Mutating a minibinder against a DUF523 domain-containing protein

The target, a DUF523 domain-containing protein from candidate phyla bacteria: MGLSDPPVPRPVILISGCLLGLRCTWRGQAAGAWSQRFQSLIRAAREGGPVFIPACPEQLGGLPTPRPPAELMTSASRVLDGNGLVLNGKGEDVTAAYRRGAAEAVHLARVAGARLAVLKERSPSCGARAVHAGLFNGALAGGRGVAAEALHREGFIVLDEEEFLRLWRATPNWSGLDNPLPFLS

The starting 65-residue binder: QSIWEQYSDRELRAELYRALNRLIAKGIFTLPGNIRESKERIVDALMADEELFEAFMAYAERAAQ

Backbone model:
């Protein structure tokens, strides 16, 4: 950049905190190998990559860490509309916490100026394509988690960790990092 | 007063999902197709018909013992 040129702002991305190594999952753990991979990518990009803003919607909604695992009984869309239900493994209704956390994640993304969210797949808050089916037996169903759906409704691009890694690899030059829209048009 | 009138819609739905999940876990009830959508349809149907709701809850309590 020349002496008189303004610096190019780095794009801001909302990310599930466990993907950056925060121990915020229901077991009180990070996302394992994925968190190590993302931390390595960030270190290698130094000041050239995006700025990641971590959030755990379940913690933002007031749930403890660790906590009983939760699964959606209904679609996330129903949860956001007030006609849904999220139960944990003890049978407790945690729907209000999920709604609150989703709203906080949207608010944070807006305040930070993010347009893209990288969310942990299969999480009942963060799943981008699939979530557990509500049977507490490992079965999956298609659909988004509650925060992922809220962000999607508000016009954010929501990707899981694999989708984002592919985007990162397809964009080796981050010269447009001040605005990620060229990647998402 | 009936339980239908004593509890909120949300409380009644939560009980239906808990009961349905227990029946599925015991192998008494099997859902075709998309599990989440099937549960939603069943719960919506039971919430729309008080007599069916009461019959289902009575059945589920007996079968889950």
């Amino acid at each position: 950049m020349g002496l008189s040129d303004p610096p190019v702002p780095r794009p801001v991305i909302l990310i599930s905190g466990c993907l950056l190594g925060l121990r915020c999952t229901w077991r009180g753990q990070a996302a394992g190998a994925w968190s190590q991979r993302f931390q390595s990518l960030i270190r290698a990009a130094r000041e050239g990559g995006p700025v990641f803003i971590p959030a755990c919607p379940e913690q933002l909604g007031g749930l403890p860490t660790p906590r009983p695992p939760a699964e959606l009984m209904t679609s996330a869309s129903r949860v956001l509309d007030g006609n849904g239900l999220v139960l944990n493994g003890k049978g407790e209704d945690v729907t209000a916490a999920y709604r609150r956390g989703a709203a906080e994640a949207v608010h944070l993304a807006r305040v930070a100026g993010a347009r893209l969210a990288v969310l942990k797949e299969r999480s009942p808050s963060c799943g981008a394509r699939a979530v557990h089916a509500g049977l507490f037996n490992g079965a999956l169903a298609g659909g988004r988690g509650v925060a992922a759906e809220a962000l999607h409704r508000e016009g954010f691009i929501v990707l899981d960790e694999e989708e984002f890694l592919r985007l990162w690899r397809a964009t080796p030059n981050w010269s447009g990092l001040d605005n990620p829209l060229p990647f998402l048009s | 007063q009936s339980i239908w009138e004593q509890y909120s819609d949300r409380e009644l739905r939560a009980e239906l999902y808990r009961a349905l999940n227990r029946l599925i876990a015991k192998g008494i009830f099997t859902l075709p197709g998309n599990i989440r959508e099937s549960k939603e349809r069943i719960v919506d149907a039971l919430m729309a018909d008080e007599e069916l709701f009461e019959a289902f809850m009575a059945y589920a309590e007996r079968a889950a013992q």

The target site included the stretch from Leu72 to Arg78, a neighbouring region containing Gly84, Leu85, Leu87, Asp93 and Thr95, and the strands and loop from Val131 to Gly142. All structures and binding effects here are model predictions, and experiments might show something different. Each variant was compared with the template, meaning the best design up to that point. The first template was the starting binder, which the model could not place reliably on the target.

1. R13K/I35M/D44L: predicted binding deteriorated versus the template. The mutations swapped one positive side chain for another in helix 1, and exchanged a hydrophobic residue and removed an acid in helix 2. Neither design had a trustworthy pose, so contacts could not explain the drop.

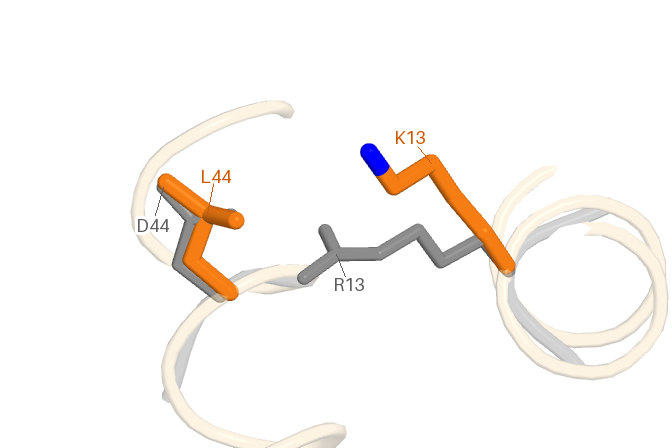
R13K and D44L, with the old binder laid onto the new pose and no target residue near enough to draw; close-ups show old side chains in gray, new ones in orange and target residues in blue. Dashes in these pictures mark polar contacts in a single prediction; the description keeps to bonds found in a majority of the models.

2. D44E lowered the predicted affinity. It kept the negative charge in helix 2 and lengthened the side chain by one carbon, but the binder's placement remained too uncertain to say why that hurt.

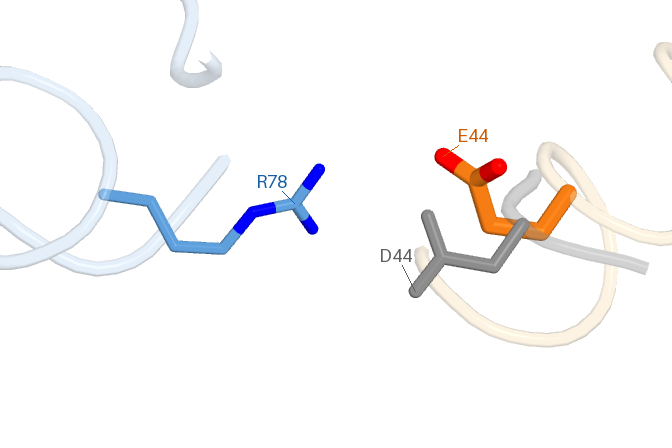
D44E, shown with target Arg78.

3. Y17T/E40Y gave a predicted affinity loss. Helix 1 gave up an aromatic ring and helix 2 gained one in place of an acid, again without a dependable pose to interpret.

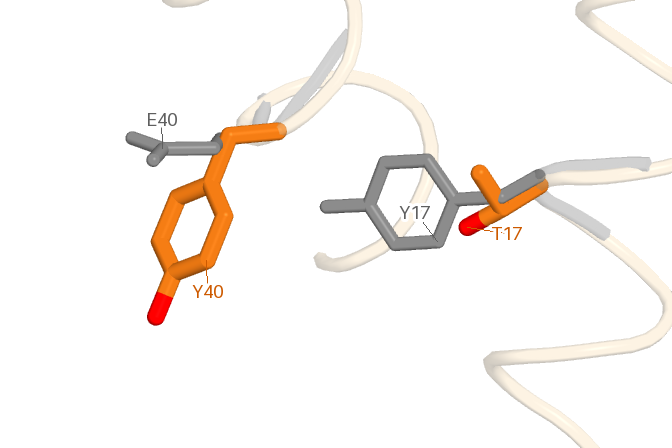
E40Y and Y17T, with the old binder laid onto the new pose and no target residue within drawing range.

4. For R18N, the computed call was weaker binding. A short, neutral amide replaced a long, charged side chain in helix 1, and the binding mode stayed unresolved.

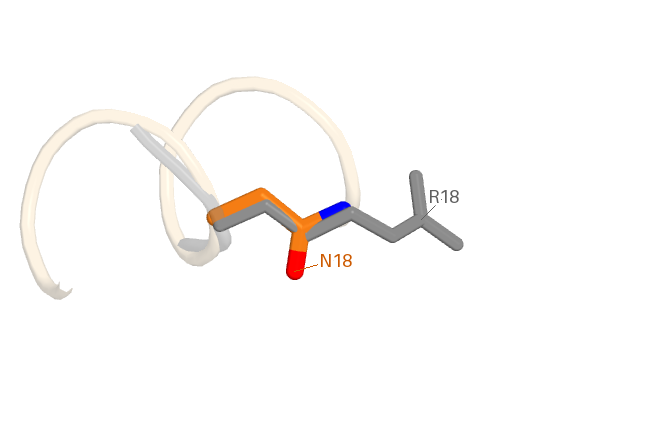
R18N, with the old binder laid onto the new pose and no target residue close enough to show.

5. A14I/R18M made the binder stickier in the model, and a credible pose emerged. In helix 1, Ile14 packed against target Leu85 and Leu87, while Met18 also rested on Leu87. The new hydrophobic side chains probably anchored the helix by covering these leucines, though their separate contributions were unknown. This variant became the template.

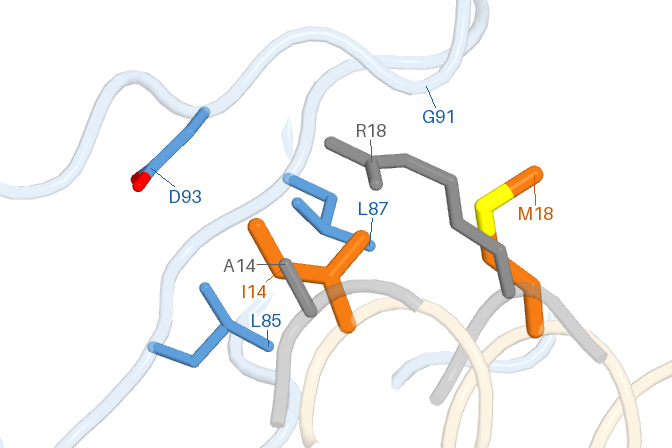
A14I and R18M, with target Leu85, Leu87, Gly91 and Asp93.

6. R10H/E40D: predicted binding fell, and the pose became unreliable again. In the template, Arg10 of helix 1 formed a salt bridge with target Asp93 and hydrogen bonds to Thr95 and the Gly84 backbone. Binder Glu40 lay against target Thr74 and Arg78, pairing with the latter's charge and hydrogen bonding to the Ser75 backbone. Both replacements were shorter, so lost reach at either position could have been responsible.

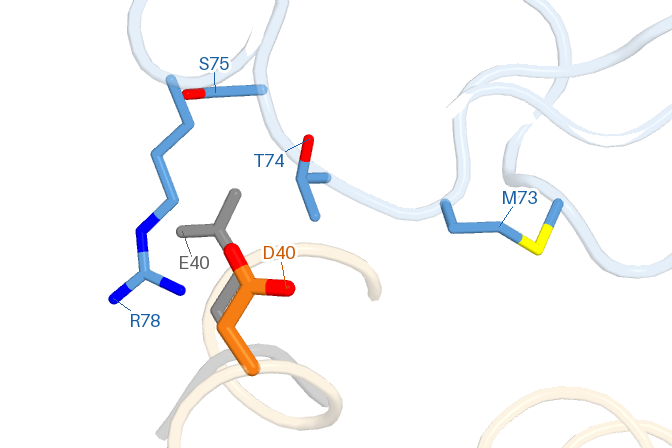
E40D, with target Met73, Thr74, Ser75 and Arg78.

7. Y17E/I24F/E40D reduced the expected affinity. Binder Tyr17 had covered target Met73, Thr74 and Leu85, whereas Glu17 reached only Met73. Phe24, like Ile24, contacted target Leu135. Asp40 kept the Arg78 salt bridge but lost the packing and the Ser75 hydrogen bond. Contacts also shifted elsewhere, with binder Asn34 and Arg36 both releasing the target Gly142 backbone. Thinner packing at positions 17 and 40 was a plausible cause.

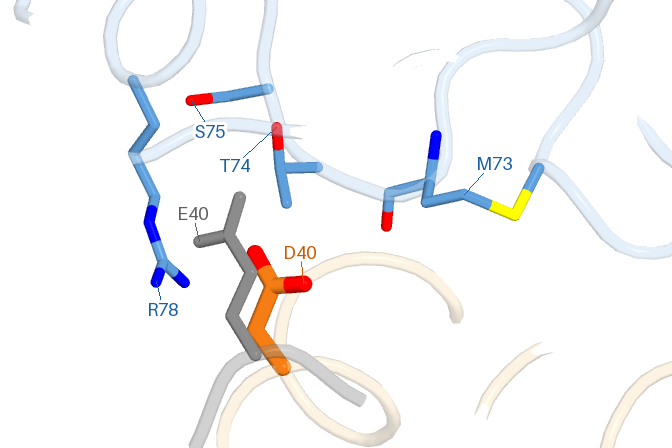
E40D in the triple mutant, beside target Met73, Thr74, Ser75 and Arg78.

8. I14W/N21T/E40Y brought a large predicted affinity loss, and the model no longer settled on a pose. Bulky rings replaced Ile14 on the target's leucines and Glu40 beside target Arg78. Threonine replaced Asn21 of helix 1, which had hydrogen bonded to the target Gly134 backbone and touched Leu135. Crowding or lost hydrogen bonds could have done it, but no single mutation could be blamed.

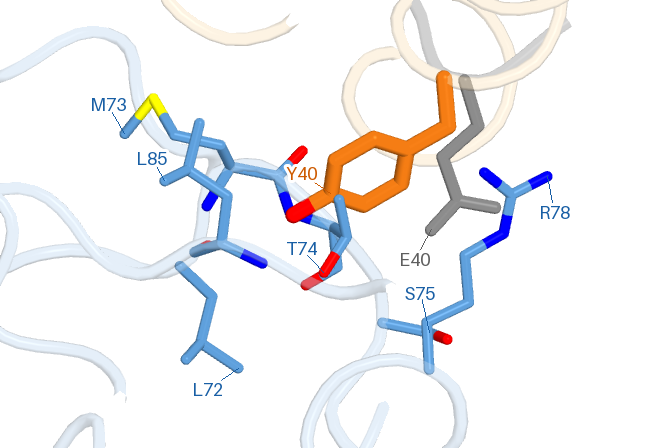
E40Y, with the variant laid onto the earlier design's pose near target Leu72, Met73, Thr74, Ser75, Arg78 and Leu85.

9. For R36I, the computed call was much stronger binding. Arg36 in helix 2 had lain along target Leu72, Met73 and Thr74, hydrogen bonding to the backbones of Val131, His132 and Gly142. Ile36 gave up those bonds and nestled against Thr74, Ala133 and Ala141. Binder Ile35 also gained contact with Ala133, and Glu40 gained a further hydrogen bond to Ser75. A compact hydrophobe probably seated the helix better while avoiding the cost of stripping water from a charged group. The mutation was carried forward.

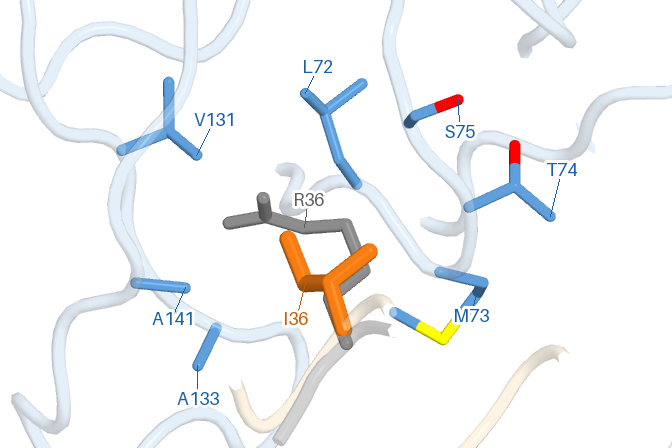
R36I, among target Leu72, Met73, Thr74, Ser75, Val131, Ala133 and Ala141.

10. A25R/I35L/Y59F was predicted to grip the target more tightly. Ala25 in helix 1 had made no lasting contact, but Arg25 lay against target Leu135 and hydrogen bonded to its backbone. Leu35 kept the same partners as Ile35, target Ala133 and Leu135, and position 59 in helix 3 had none before or after. Arg25 was the likeliest contributor, though it was not tested alone. All three mutations entered the template.

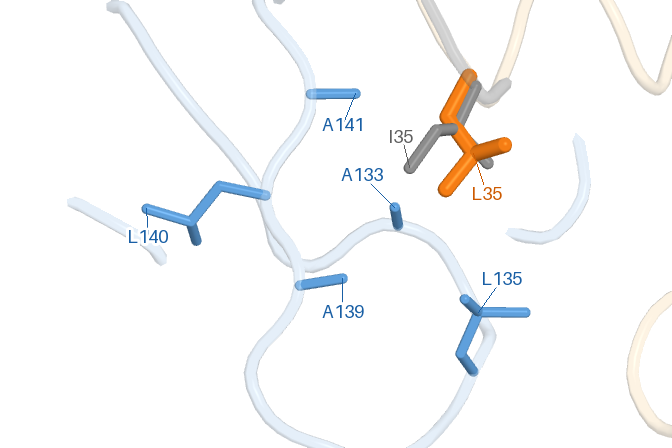
I35L, with target Ala133, Leu135, Ala139, Leu140 and Ala141.

11. R25Q/N34I: modelled binding deteriorated sharply. Gln25 preserved the hydrogen bond to the target Leu135 backbone but no longer packed against that residue. In the binder's loop, Ile34 could not reproduce the hydrogen bond from Asn34 to the target Gly142 backbone and found no stable partner. Either loss may have mattered.

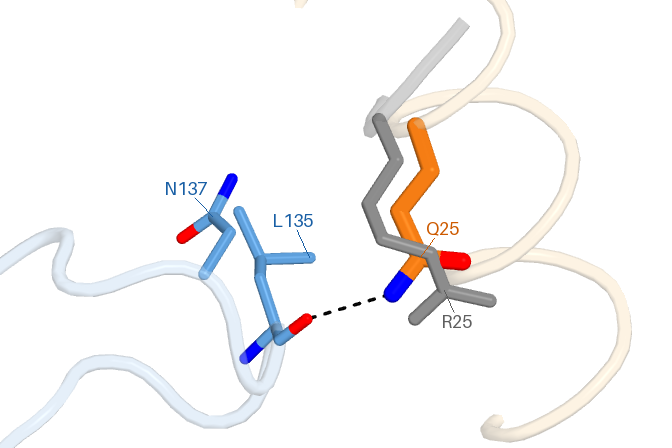
R25Q, with target Leu135 and Asn137.

12. R10H left the predicted affinity about unchanged, and the template stayed as it was. His10 hydrogen bonded to target Asp93, replacing the arginine's salt bridge and its bonds to Gly84 and Thr95. That network was apparently dispensable here, which cast suspicion on E40D in variant 6, although that earlier template may have depended more on Arg10.

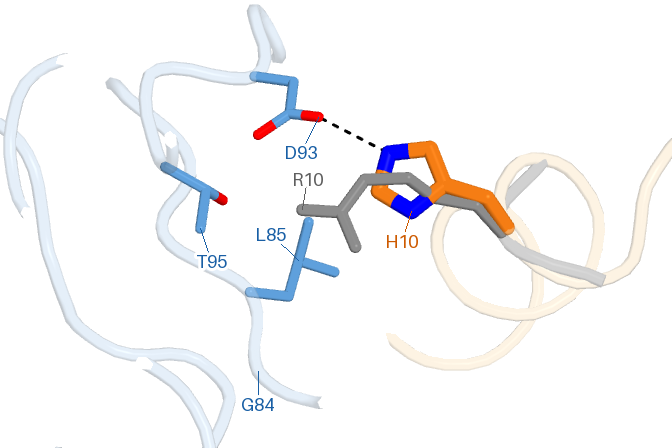
R10H, with target Gly84, Leu85, Asp93 and Thr95.

13. I24Y/N34L produced a steep loss in predicted affinity. Tyr24 still touched target Leu135, but Leu34 lacked the hydrogen bond to Gly142, and binder Leu35 slipped off Leu135. Both hydrophobic replacements of Asn34 had now accompanied large drops, suggesting that its amide helped position the loop, though each came with another mutation.

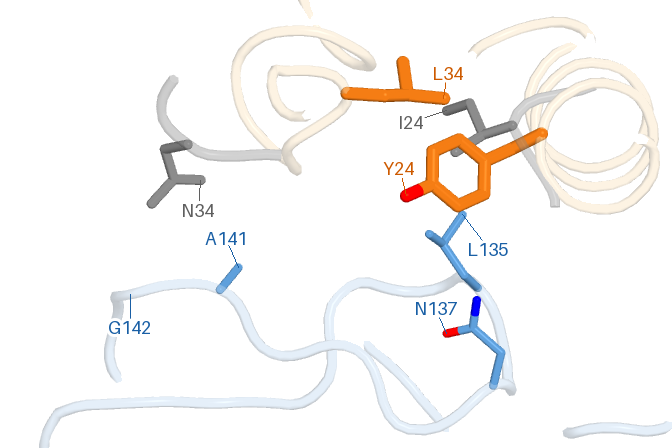
I24Y and N34L, with target Leu135, Asn137, Ala141 and Gly142.

14. For R13M/T30P, the computed call was improved binding. Arg13 in helix 1 had put a positive charge near target Arg78, whereas the neutral Met13 packed against Leu85. Trading repulsion for hydrophobic contact was the likely benefit. Neither Thr30 nor Pro30 steadily touched the target, but proline may have stiffened the binder's loop, so the credit could not be divided. Both mutations were kept.

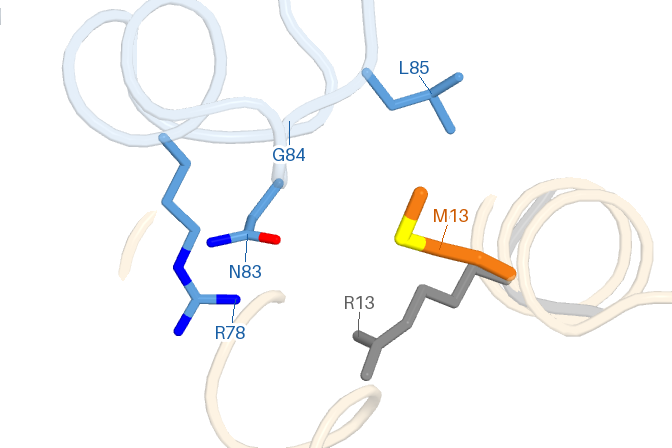
R13M, with target Arg78, Asn83, Gly84 and Leu85.

15. E40Q made the binder no more or less sticky in the model, so Glu40 stayed. Gln40 lost the salt bridge to target Arg78 but retained the packing on Thr74 and Arg78 and the hydrogen bonds to Ser75. Set beside Asp40, which kept the charge but lost contacts in variant 7, this suggested that reach and hydrogen bonding mattered more than charge.

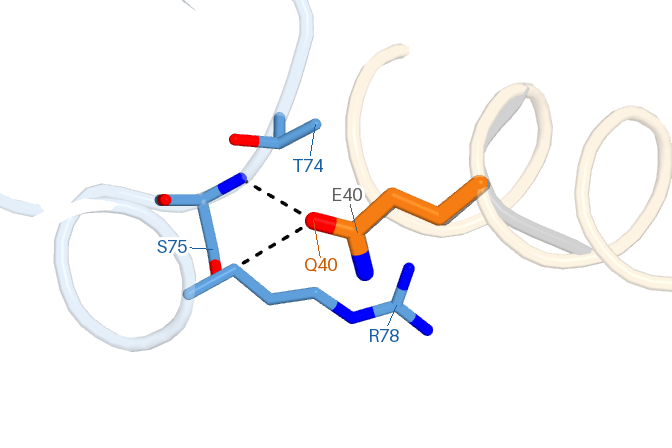
E40Q, with target Thr74, Ser75 and Arg78.

The best design overall was variant 14, carrying R13M/A14I/R18M/A25R/T30P/I35L/R36I/Y59F. It had a confidently modelled interface and was predicted to bind far better than the starting design.

Its sequence: QSIWEQYSDRELMIELYMALNRLIRKGIFPLPGNLIESKERIVDALMADEELFEAFMAFAERAAQ

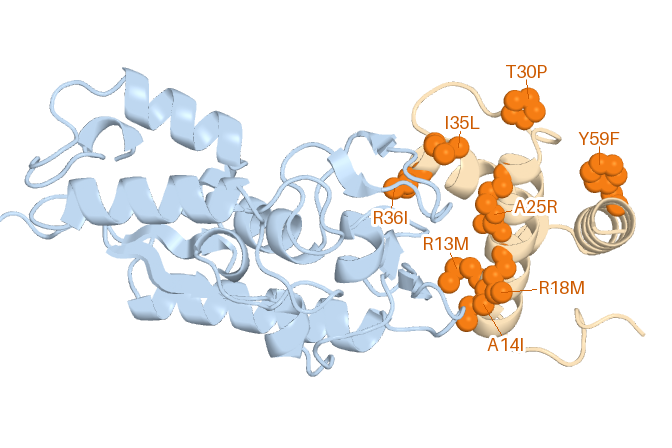
The final complex, with the target in pale blue, the binder in pale orange and side chains that differ from the start as orange spheres.

For this target, the predictions favored hydrophobic cover over two areas. Binder Met13, Ile14 and Tyr17 covered target Leu85 and its surroundings, including Leu87, Met73 and Thr74. Met18 arrived with the first improvement but was not among the final contacts. Binder Ile24, Leu35 and Ile36 covered the region of target Ala133, Leu135 and Ala141, and a compact hydrophobe at position 36 gave the clearest gain from any single mutation.

Around that packing, the favored design hydrogen bonded to the target's backbone, with Asn21 reaching Gly134, Arg25 reaching Leu135, Asn34 reaching Gly142 and Lys39 reaching Ala133. Position 40 suited a polar side chain of glutamate or glutamine length. Binder Asp44 also paired with target Arg78, while position 10 tolerated arginine or histidine opposite Asp93.

The predictions argued against arginine at position 36. More tentatively, since these changes were tested in combinations, they disfavored a positive charge at 13, hydrophobic replacements for Asn34, loss of the ring at 17, aspartate at 40, and bulky aromatics at 14, 24 or 40.